Our target is an HTH cro/C1-type domain-containing protein, with this sequence: MARSRNRTYSRYTQHALNLLGSLLRASRIERKVSTQALAERAGISRDLLYRIEKGDPRCEIGVVFELAAILGVSLFEPDVGALQKHGREIEDRLTLLPKTVHAPRDEVKDDF

We start from this antibody Fv, with its heavy chain (HC) and light chain (LC) each numbered sequentially: VH: EVKLVESGGGLVQPGGSLKLSCAASGITFSDYAMSWVRQTPEKRLEWVAYISSSDGTKYYPDTVKGRFTISRDNAKNSLYLQMSSLRSEDTAMYYCAREGSGGDDDRGMDVWGAGTTVTVSS VL: DIQMTQSPSSLSASLGGKVTITCKASQDVVDDLAWYQHKPGKGPRLLIQYANKLLPDIPSRFTGSGSGRDYSFSISNLEPEDIAIYYCLQYDDLFTFGGGTQLEIK

Here is the predicted structure of the unmutated complex.
């Protein structure tokens, strides 16, 4: 298991994570889905679900998105087609951006 | 057989400190979230601490927040509760309990120890 | 914070009879509701979770029901070994136990 880093997050990040966790919890309750049922559908433990609903920043983003999808919570777009369309718009913007924005020449050791 | 054994209870003066231990056997301890729950002399059950199976994320009710610290040592299959600034209302039988791990047979707080008694009096 | 109100605080019934205990949550707990039996000298024993699902090896004379905020627990065909304190537990948002019900057999 990869070692967890002890990170400090900005107040904005902490509030955003709490909001996201609360939104997922509220949506779960509105849909009458128990913690057990949601954890089972997402293939996660109830322990991880508690952490996500409480805004724990160390939870995998893929799990958070899967919970949102199961609960019908739009994090970007409401469906796959809309996601694909938005993604294509971003790809079009990328083709118009300068390609000269590279790391400095004399690249030092660093492999981020 | 899964087994949880608490120890470290005793008589303590108000304002004092005490550390409880819980030894686990018969399970892969690191897979489970764990809790401490106490039974008061009035026979009420109160949850007092929770620790995640990973990274030690911890939760407490307001009644003990700031005074109690739950911790775990997965290498020793052990759970701890550090209690400080103890009050008479903390007098109780303290149990450790295993939380569910998820999956087909996920059972919340399904394994408990027999408890250890903490008495806070002058 | 979710509060749990358990009723009655004590009750007495005859062998072979039936009893019902209720728990009301301060908010919807969406079947994240368990029932425990507690006898002196032992840790609590989980009987039912998900409001109505018996654990393996629990006799079918124990039943759970309810939804939303209102839950019930029943024991039919009462036996002497059923003398205990019974608690509900909500686990939708951390953990809250009901106040407990002492069952006596008269």
């Amino acid at each position: 298991m990869a070692r967890s880093r002890n990170r400090t997050y900005s107040r904005y990040t902490q509030h955003a994570l709490n909001l996201l966790g609360s939104l997922l919890r509220a949506s779960r309750i509105e849909r009458k889905v128990s913690t057990q049922a949601l954890a089972e559908r997402a293939g996660i433990s109830r322990d991880l679900l508690y952490r996500i609903e409480k805004g724990d920043p160390r939870c995998e983003i893929g799990v958070v998105f899967e919970l949102a999808a199961i609960l019908g919570v739009s994090l970007f777009e409401p469906d796959v087609g809309a996601l694909q369309k938005h993604g294509r718009e971003i790809e079009d913007r990328l083709t118009l951006l300068p390609k000269t924005v590279h790391a400095p020449r004399d690249e030092v050791k660093d492999d981020f | 057989e899964v087994k949880l054994v608490e120890s470290g209870g005793g008589l303590v003066q108000p304002g004092g400190s005490l550390k409880l231990s819980c030894a686990a056997s018969g399970i892969t301890f690191s897979d489970y979230a764990m809790s401490w729950v106490r039974q008061t002399p009035e026979k009420r059950l109160e949850w007092v601490a929770y620790i995640s199976s990973s990274d030690g994320t911890k939760y407490y009710p307001d009644t003990v927040k700031g005074r109690f610290t739950i911790s775990r040592d997965n290498a020793k299959n052990s759970l701890y509760l550090q209690m400080s600034s103890l009050r008479s209302e903390d007098t109780a039988m303290y149990y450790c309990a295993r939380e569910g791990s998820g999956g087909d047979d996920d059972r919340g707080m399904d394994v408990w120890g027999a408890g250890t008694t903490v008495t806070v009096s002058s | 914070d979710i509060q749990m109100t358990q009723s009655p605080s004590s009750l007495s019934a005859s062998l072979g009879g039936k009893v019902t205990i209720t728990c009301k949550a301060s908010q919807d707990v969406v079947d994240d509701l368990a029932w425990y039996q507690h006898k002196p000298g032992k840790g609590p024993r989980l009987l039912i979770q998900y409001a109505n699902k018996l654990l393996p090896d629990i006799p079918s004379r124990f039943t759970g029901s309810g939804s939303g905020r209102d839950y019930s627990f029943s024991i039919s065909n009462l036996e002497p070994e059923d003398i205990a304190i019974y608690y509900c537990l909500q686990y939708d948002d951390l953990f809250t136990f009901g106040g407990g019900t002492q069952l006596e057999i008269k």

Every structure here is computed, and the effect of each change is inferred from a predicted interface, not measured.

We begin with LC Tyr91Glu and LC Phe95Met, and the modelled interface deteriorates. Both sit in CDR-L3. Glu91 adds a salt bridge to target Arg46, but HC Asp106 loses its own bridge to that arginine. Met95 gives up the phenylalanine's packing against target Tyr50, and HC Ser52 loses a hydrogen bond to target Asp47. We seem to have traded useful contacts for a bridge that merely changes partners.

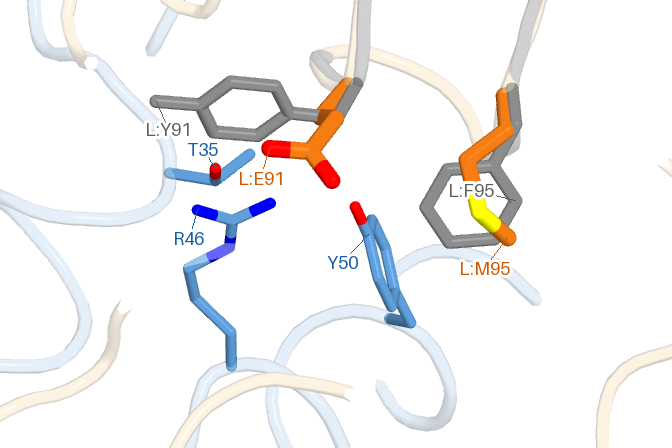
LC Tyr91Glu and Phe95Met near target Thr35, Arg46 and Tyr50, with old side chains gray, new ones orange and target residues blue. Here and below, any dashes link polar atoms that lie close in one sampled model; the discussion ignores those that don't recur across predictions.

Now take HC Gly102Thr, HC Gly108Asp and LC Asp92Trp. Together they are predicted to impair binding severely, and no reliable pose emerges. LC Asp92 forms salt bridges with target Arg25 and Arg28, which tryptophan cannot replace. The CDR-H3 glycines only graze the target, though they may give their loop a shape it needs.

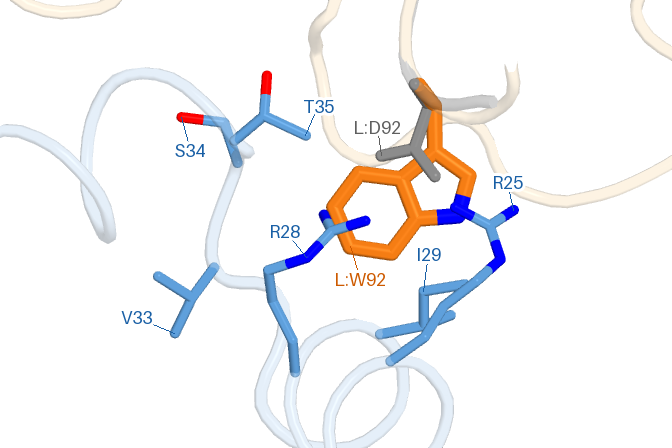
LC Asp92Trp, laid onto the earlier design's pose, near target Arg25, Arg28 and Ile29.

With HC Arg107Val and LC Asp92Glu, the modelled interface improves. The longer glutamate keeps the bridges to target Arg25 and Arg28 and now packs against target Ile29, although it loses a backbone hydrogen bond and approaches the like-charged target Glu53. LC Asp93 also gains a bridge to target Arg25. HC 107 hardly meets target Arg46 either way, but valine removes a positive charge beside it. Either substitution could be helping, and both enter the running best.

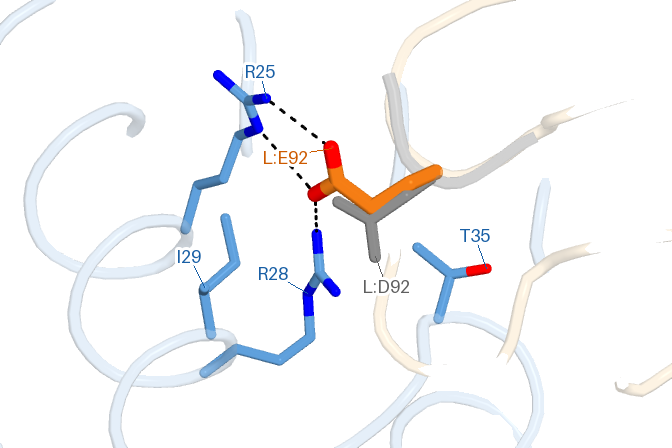
LC Asp92Glu near target Arg25, Arg28 and Ile29.

Next come HC Thr57Phe, HC Ser101Lys and LC Leu94Met, which are predicted to improve binding. In CDR-H2, Thr57 hydrogen-bonds to target Asp56 and Arg58; phenylalanine gives that up and lies across target Arg51, Lys54 and Asp56. Arginine and lysine have long hydrocarbon stems, so a ring can plausibly pack well here. LC Met94 shifts from target Lys54 to target Tyr50, while HC Lys101 stays at the fringe. We carry all three forward.

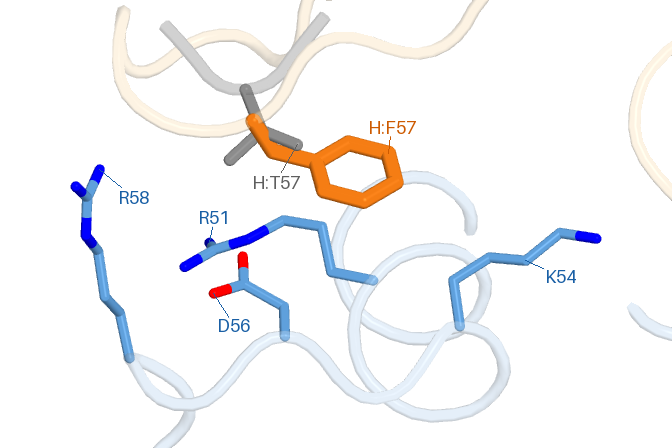
HC Thr57Phe near target Arg51, Lys54, Asp56 and Arg58.

The modelled interface deteriorates when we combine HC Asp104Leu with LC Tyr91Asp. On paper both look sensible: leucine removes a negative charge near target Glu40, and Asp91 keeps its backbone hydrogen bonds while bridging to target Arg46. But the leucine finds no lasting contact, and the tyrosine's packing on that arginine is gone. Perhaps the bridge does not repay the lost packing.

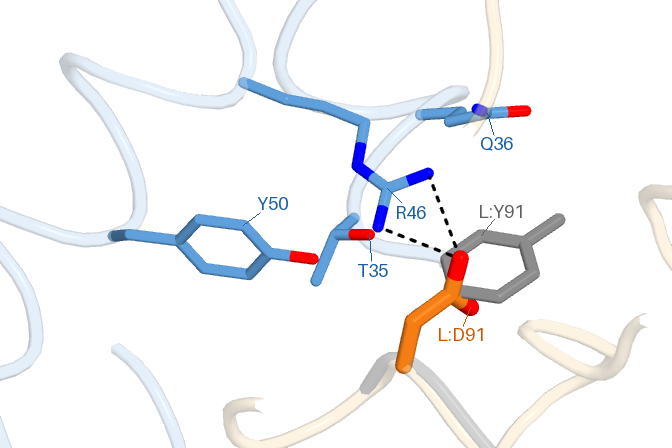
LC Tyr91Asp near target Gln36, Arg46 and Tyr50.

Consider HC Gly102Phe, LC Asp28Tyr and LC Tyr91Phe. Here the modelled interface deteriorates sharply. In CDR-L1, Tyr28 exchanges a salt bridge to target Lys32 for packing on that lysine and target Ile29, and LC Val30 loses touch with the isoleucine. LC Phe91 still packs on target Arg46 but loses its backbone hydrogen bond there. HC Phe102 makes no stable contact, so any harm from it is probably indirect.

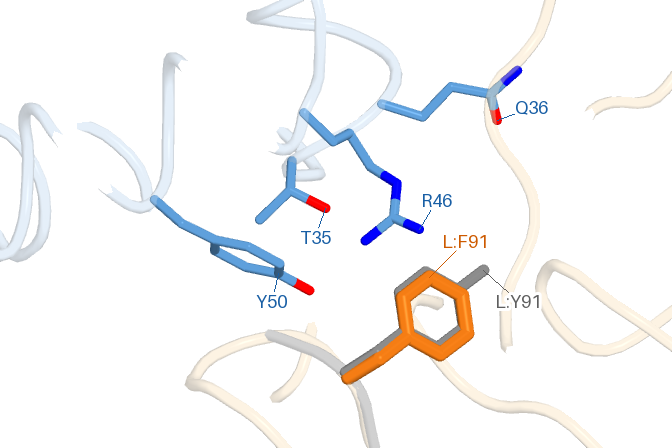
LC Tyr91Phe near target Gln36, Arg46 and Tyr50.

A mutant carrying HC Phe57Ala, HC Tyr59Glu and LC Tyr91Gln is predicted to impair binding greatly. It has no dependable pose, so we can only look at what was removed. The two HC rings cover target Lys54 and its surroundings, and the LC ring rests on target Arg46. Stripping out this much aromatic surface probably costs too much, though we cannot say which ring matters most.

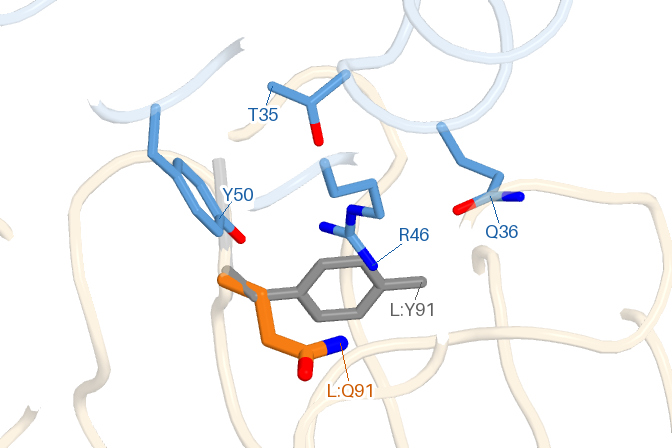
LC Tyr91Gln near target Gln36, Arg46 and Tyr50.

For LC Asp93Asn with LC Phe95Leu, we see a large deterioration in the modelled interface. Asparagine keeps a hydrogen bond to target Lys54 but cannot preserve the salt bridges to it and target Arg25. Leu95 falls away from target Tyr50, as methionine did, and HC Tyr50 and LC Met94 lose their packing there too. This suggests that Phe95 helps organize a cluster around the target's tyrosine, although the lost charge may matter as much.

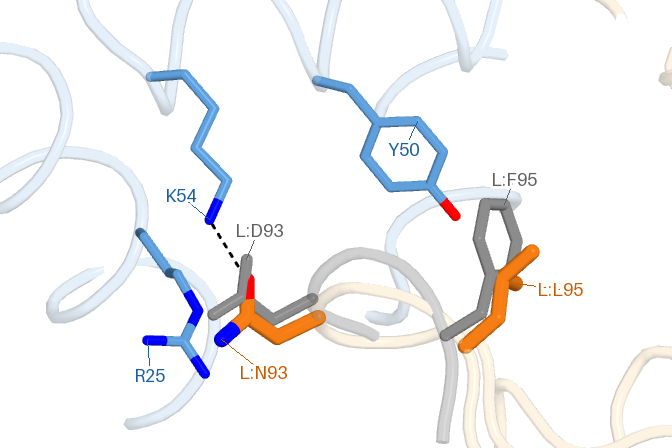
LC Asp93Asn and Phe95Leu near target Arg25, Tyr50 and Lys54.

Let's turn to HC Lys58Asp and LC Tyr50Gln, a pair predicted to improve binding. In CDR-L2, the tyrosine only brushes target Gln36. Glutamine, whose amide can both donate and accept hydrogen bonds, packs against that residue and bonds to it and target Ser34. HC 58 makes no persistent contact before or after, but nearby HC Asp55 gains a salt bridge to target Arg51; a more negative loop may suit this basic patch. Both substitutions join the running best.

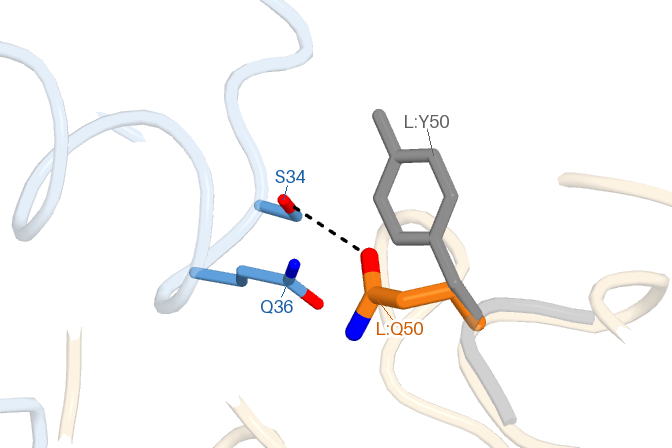
LC Tyr50Gln near target Ser34 and Gln36.

When we try HC Ser52Asp, HC Gly102Glu and LC Val30Ile, the modelled interface deteriorates badly. LC Ile30 touches the same residues as valine. HC Asp52 gains a bridge to target Arg51, but HC Ser53 loses its hydrogen bonds to target Asp47, and HC Glu99 now sits near that same acid. Crowding negative charge around it is one plausible cause. And once again a large loss accompanies replacement of HC Gly102.

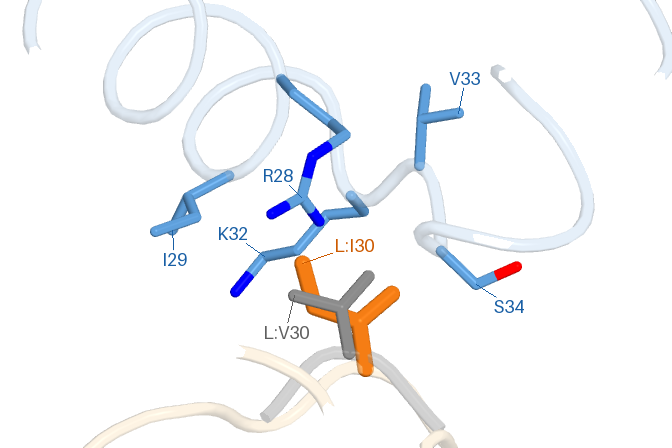
LC Val30Ile near target Ile29, Lys32, Val33 and Ser34.

HC Ser54Glu with HC Asp55Asn leaves the modelled interface essentially unchanged. Glu54, like serine, scarcely reaches target Arg51. Asn55 loses the salt bridge to that arginine but keeps the packing and the backbone hydrogen bond to target Arg58, while HC Ser52 regains its bond to target Asp47. The bridge appears dispensable in this setting, and the running best stands.

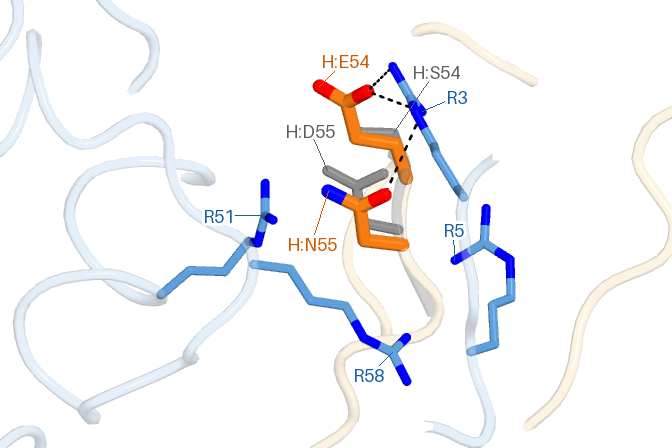
HC Ser54Glu and Asp55Asn near target Arg51 and Arg58.

What about HC Ser54Asp, HC Asp55Gly and LC Glu92Gln? They are predicted to impair binding. HC Asp54 takes over the bridge to target Arg51, while Gly55 abandons the contacts with target Arg51 and Arg58. LC Gln92 still packs on target Ile29, but only a hydrogen bond to target Arg28 replaces the bridges to Arg25 and Arg28. That fits a preference for an acid at LC 92, without isolating it.

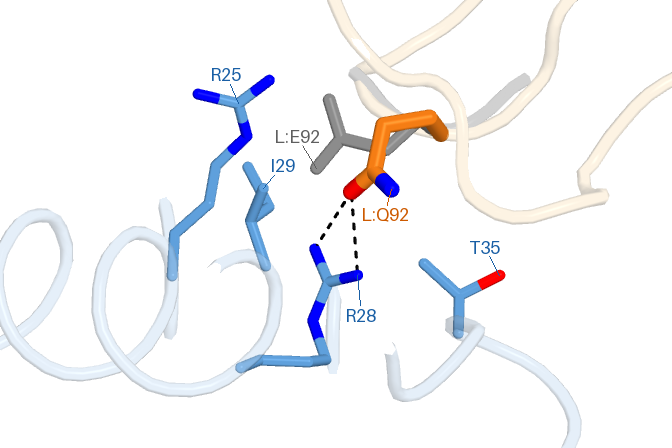
LC Glu92Gln near target Arg25, Arg28 and Ile29.

We move to two conservative substitutions, HC Asp55Glu and HC Phe57Tyr, and the modelled interface deteriorates. Glu55 loses target Arg51 and only skims target Arg58. Tyr57 stays on target Arg51 and Asp56 but no longer packs on Lys54. Keeping the charge and the ring is apparently not enough when the fit changes.

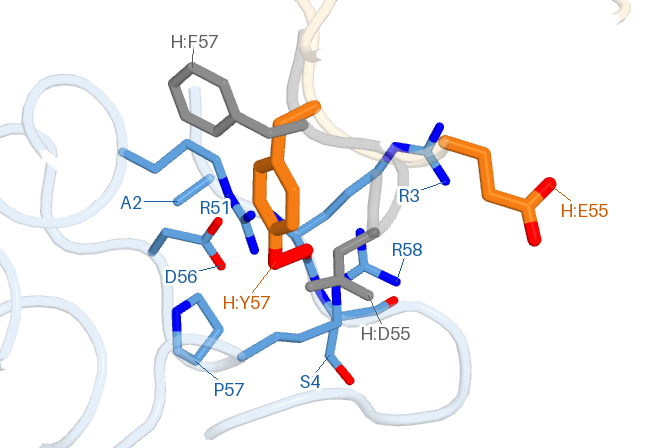
HC Asp55Glu and Phe57Tyr near target Arg51, Asp56 and Arg58.

Pairing HC Asp106Ser with LC Asp32Glu makes little predicted difference to binding. HC Asp106 has no stable contact in the running best, and serine adds none. LC Glu32 keeps its hold on target Ser34 and Thr35 and adds a bond to the backbone of target Gln36, but LC Gln50 loses contacts in the same area. Gains and losses may cancel, and we keep the running best.

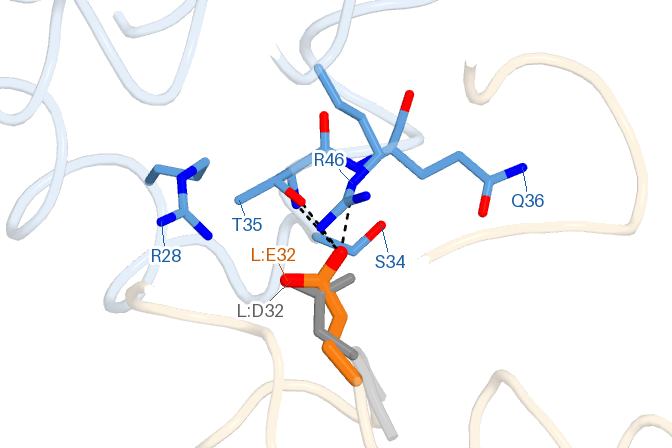
LC Asp32Glu near target Ser34, Thr35 and Gln36.

With HC Asp55Pro and HC Val107Thr, the modelled interface holds about level. HC 107 remains marginal, and HC Ser52 recovers its bond to target Asp47. Proline surrenders nearly all of the aspartate's contacts, much as glycine and glutamate did, so those contacts alone cannot explain the earlier losses. Neither substitution is carried forward.

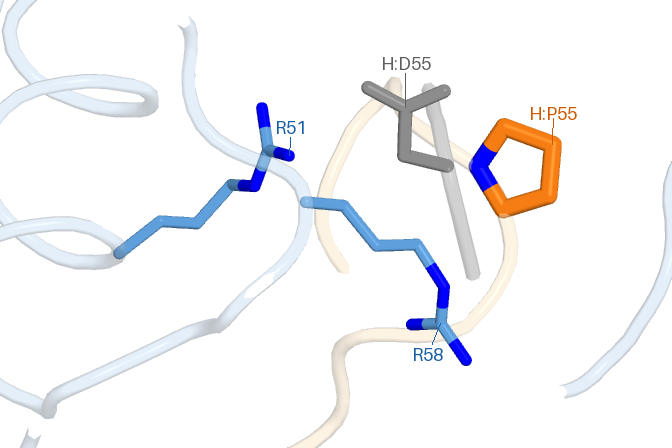
HC Asp55Pro near target Arg51 and Arg58.

So the best design overall carries HC Thr57Phe, Lys58Asp, Ser101Lys and Arg107Val, with LC Tyr50Gln, Asp92Glu and Leu94Met. Its interface is confidently modelled, and it is predicted to bind far better than our starting antibody.

Here is its sequence: VH: EVKLVESGGGLVQPGGSLKLSCAASGITFSDYAMSWVRQTPEKRLEWVAYISSSDGFDYYPDTVKGRFTISRDNAKNSLYLQMSSLRSEDTAMYYCAREGKGGDDDVGMDVWGAGTTVTVSS VL: DIQMTQSPSSLSASLGGKVTITCKASQDVVDDLAWYQHKPGKGPRLLIQQANKLLPDIPSRFTGSGSGRDYSFSISNLEPEDIAIYYCLQYEDMFTFGGGTQLEIK

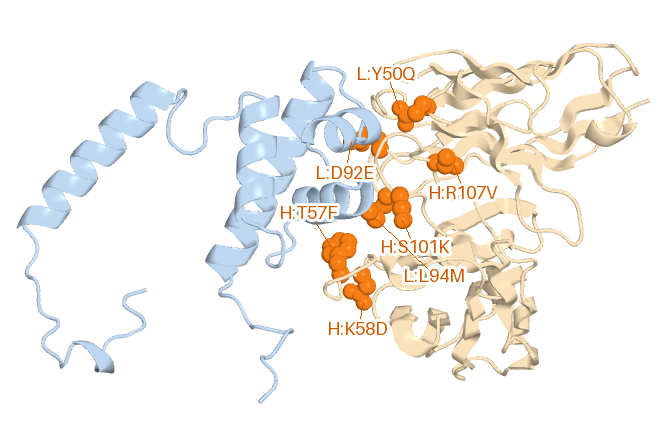
The whole final complex, with the target pale blue, the binder pale orange and side chains that differ from the start as orange spheres.

What does this target want? Remembering that no substitution was tested alone, the predictions favor acids facing its basic edge: LC Glu92 and Asp93 against target Arg25, Arg28 and Lys54, and LC Asp28 against target Lys32. They favor rings across the middle, with LC Tyr91 on target Arg46, LC Phe95 and HC Tyr50 on target Tyr50, and HC Phe57 and Tyr59 over target Lys54. Around target Ser34 to Gln36, they favor hydrogen-bonding side chains, namely LC Gln50 and an acid at LC 32, with LC Val30 packing alongside. Target Asp47 is best met by neutral hydroxyls, such as those of HC Tyr50 and Ser53.

HC 55, 106 and 107 look more forgiving. The predictions argue against neutralizing the CDR-L3 acids, adding negative charge near target Asp47, or replacing HC Gly102, despite how little it touches. Above all, they discourage giving up a well-packed ring just to gain a salt bridge.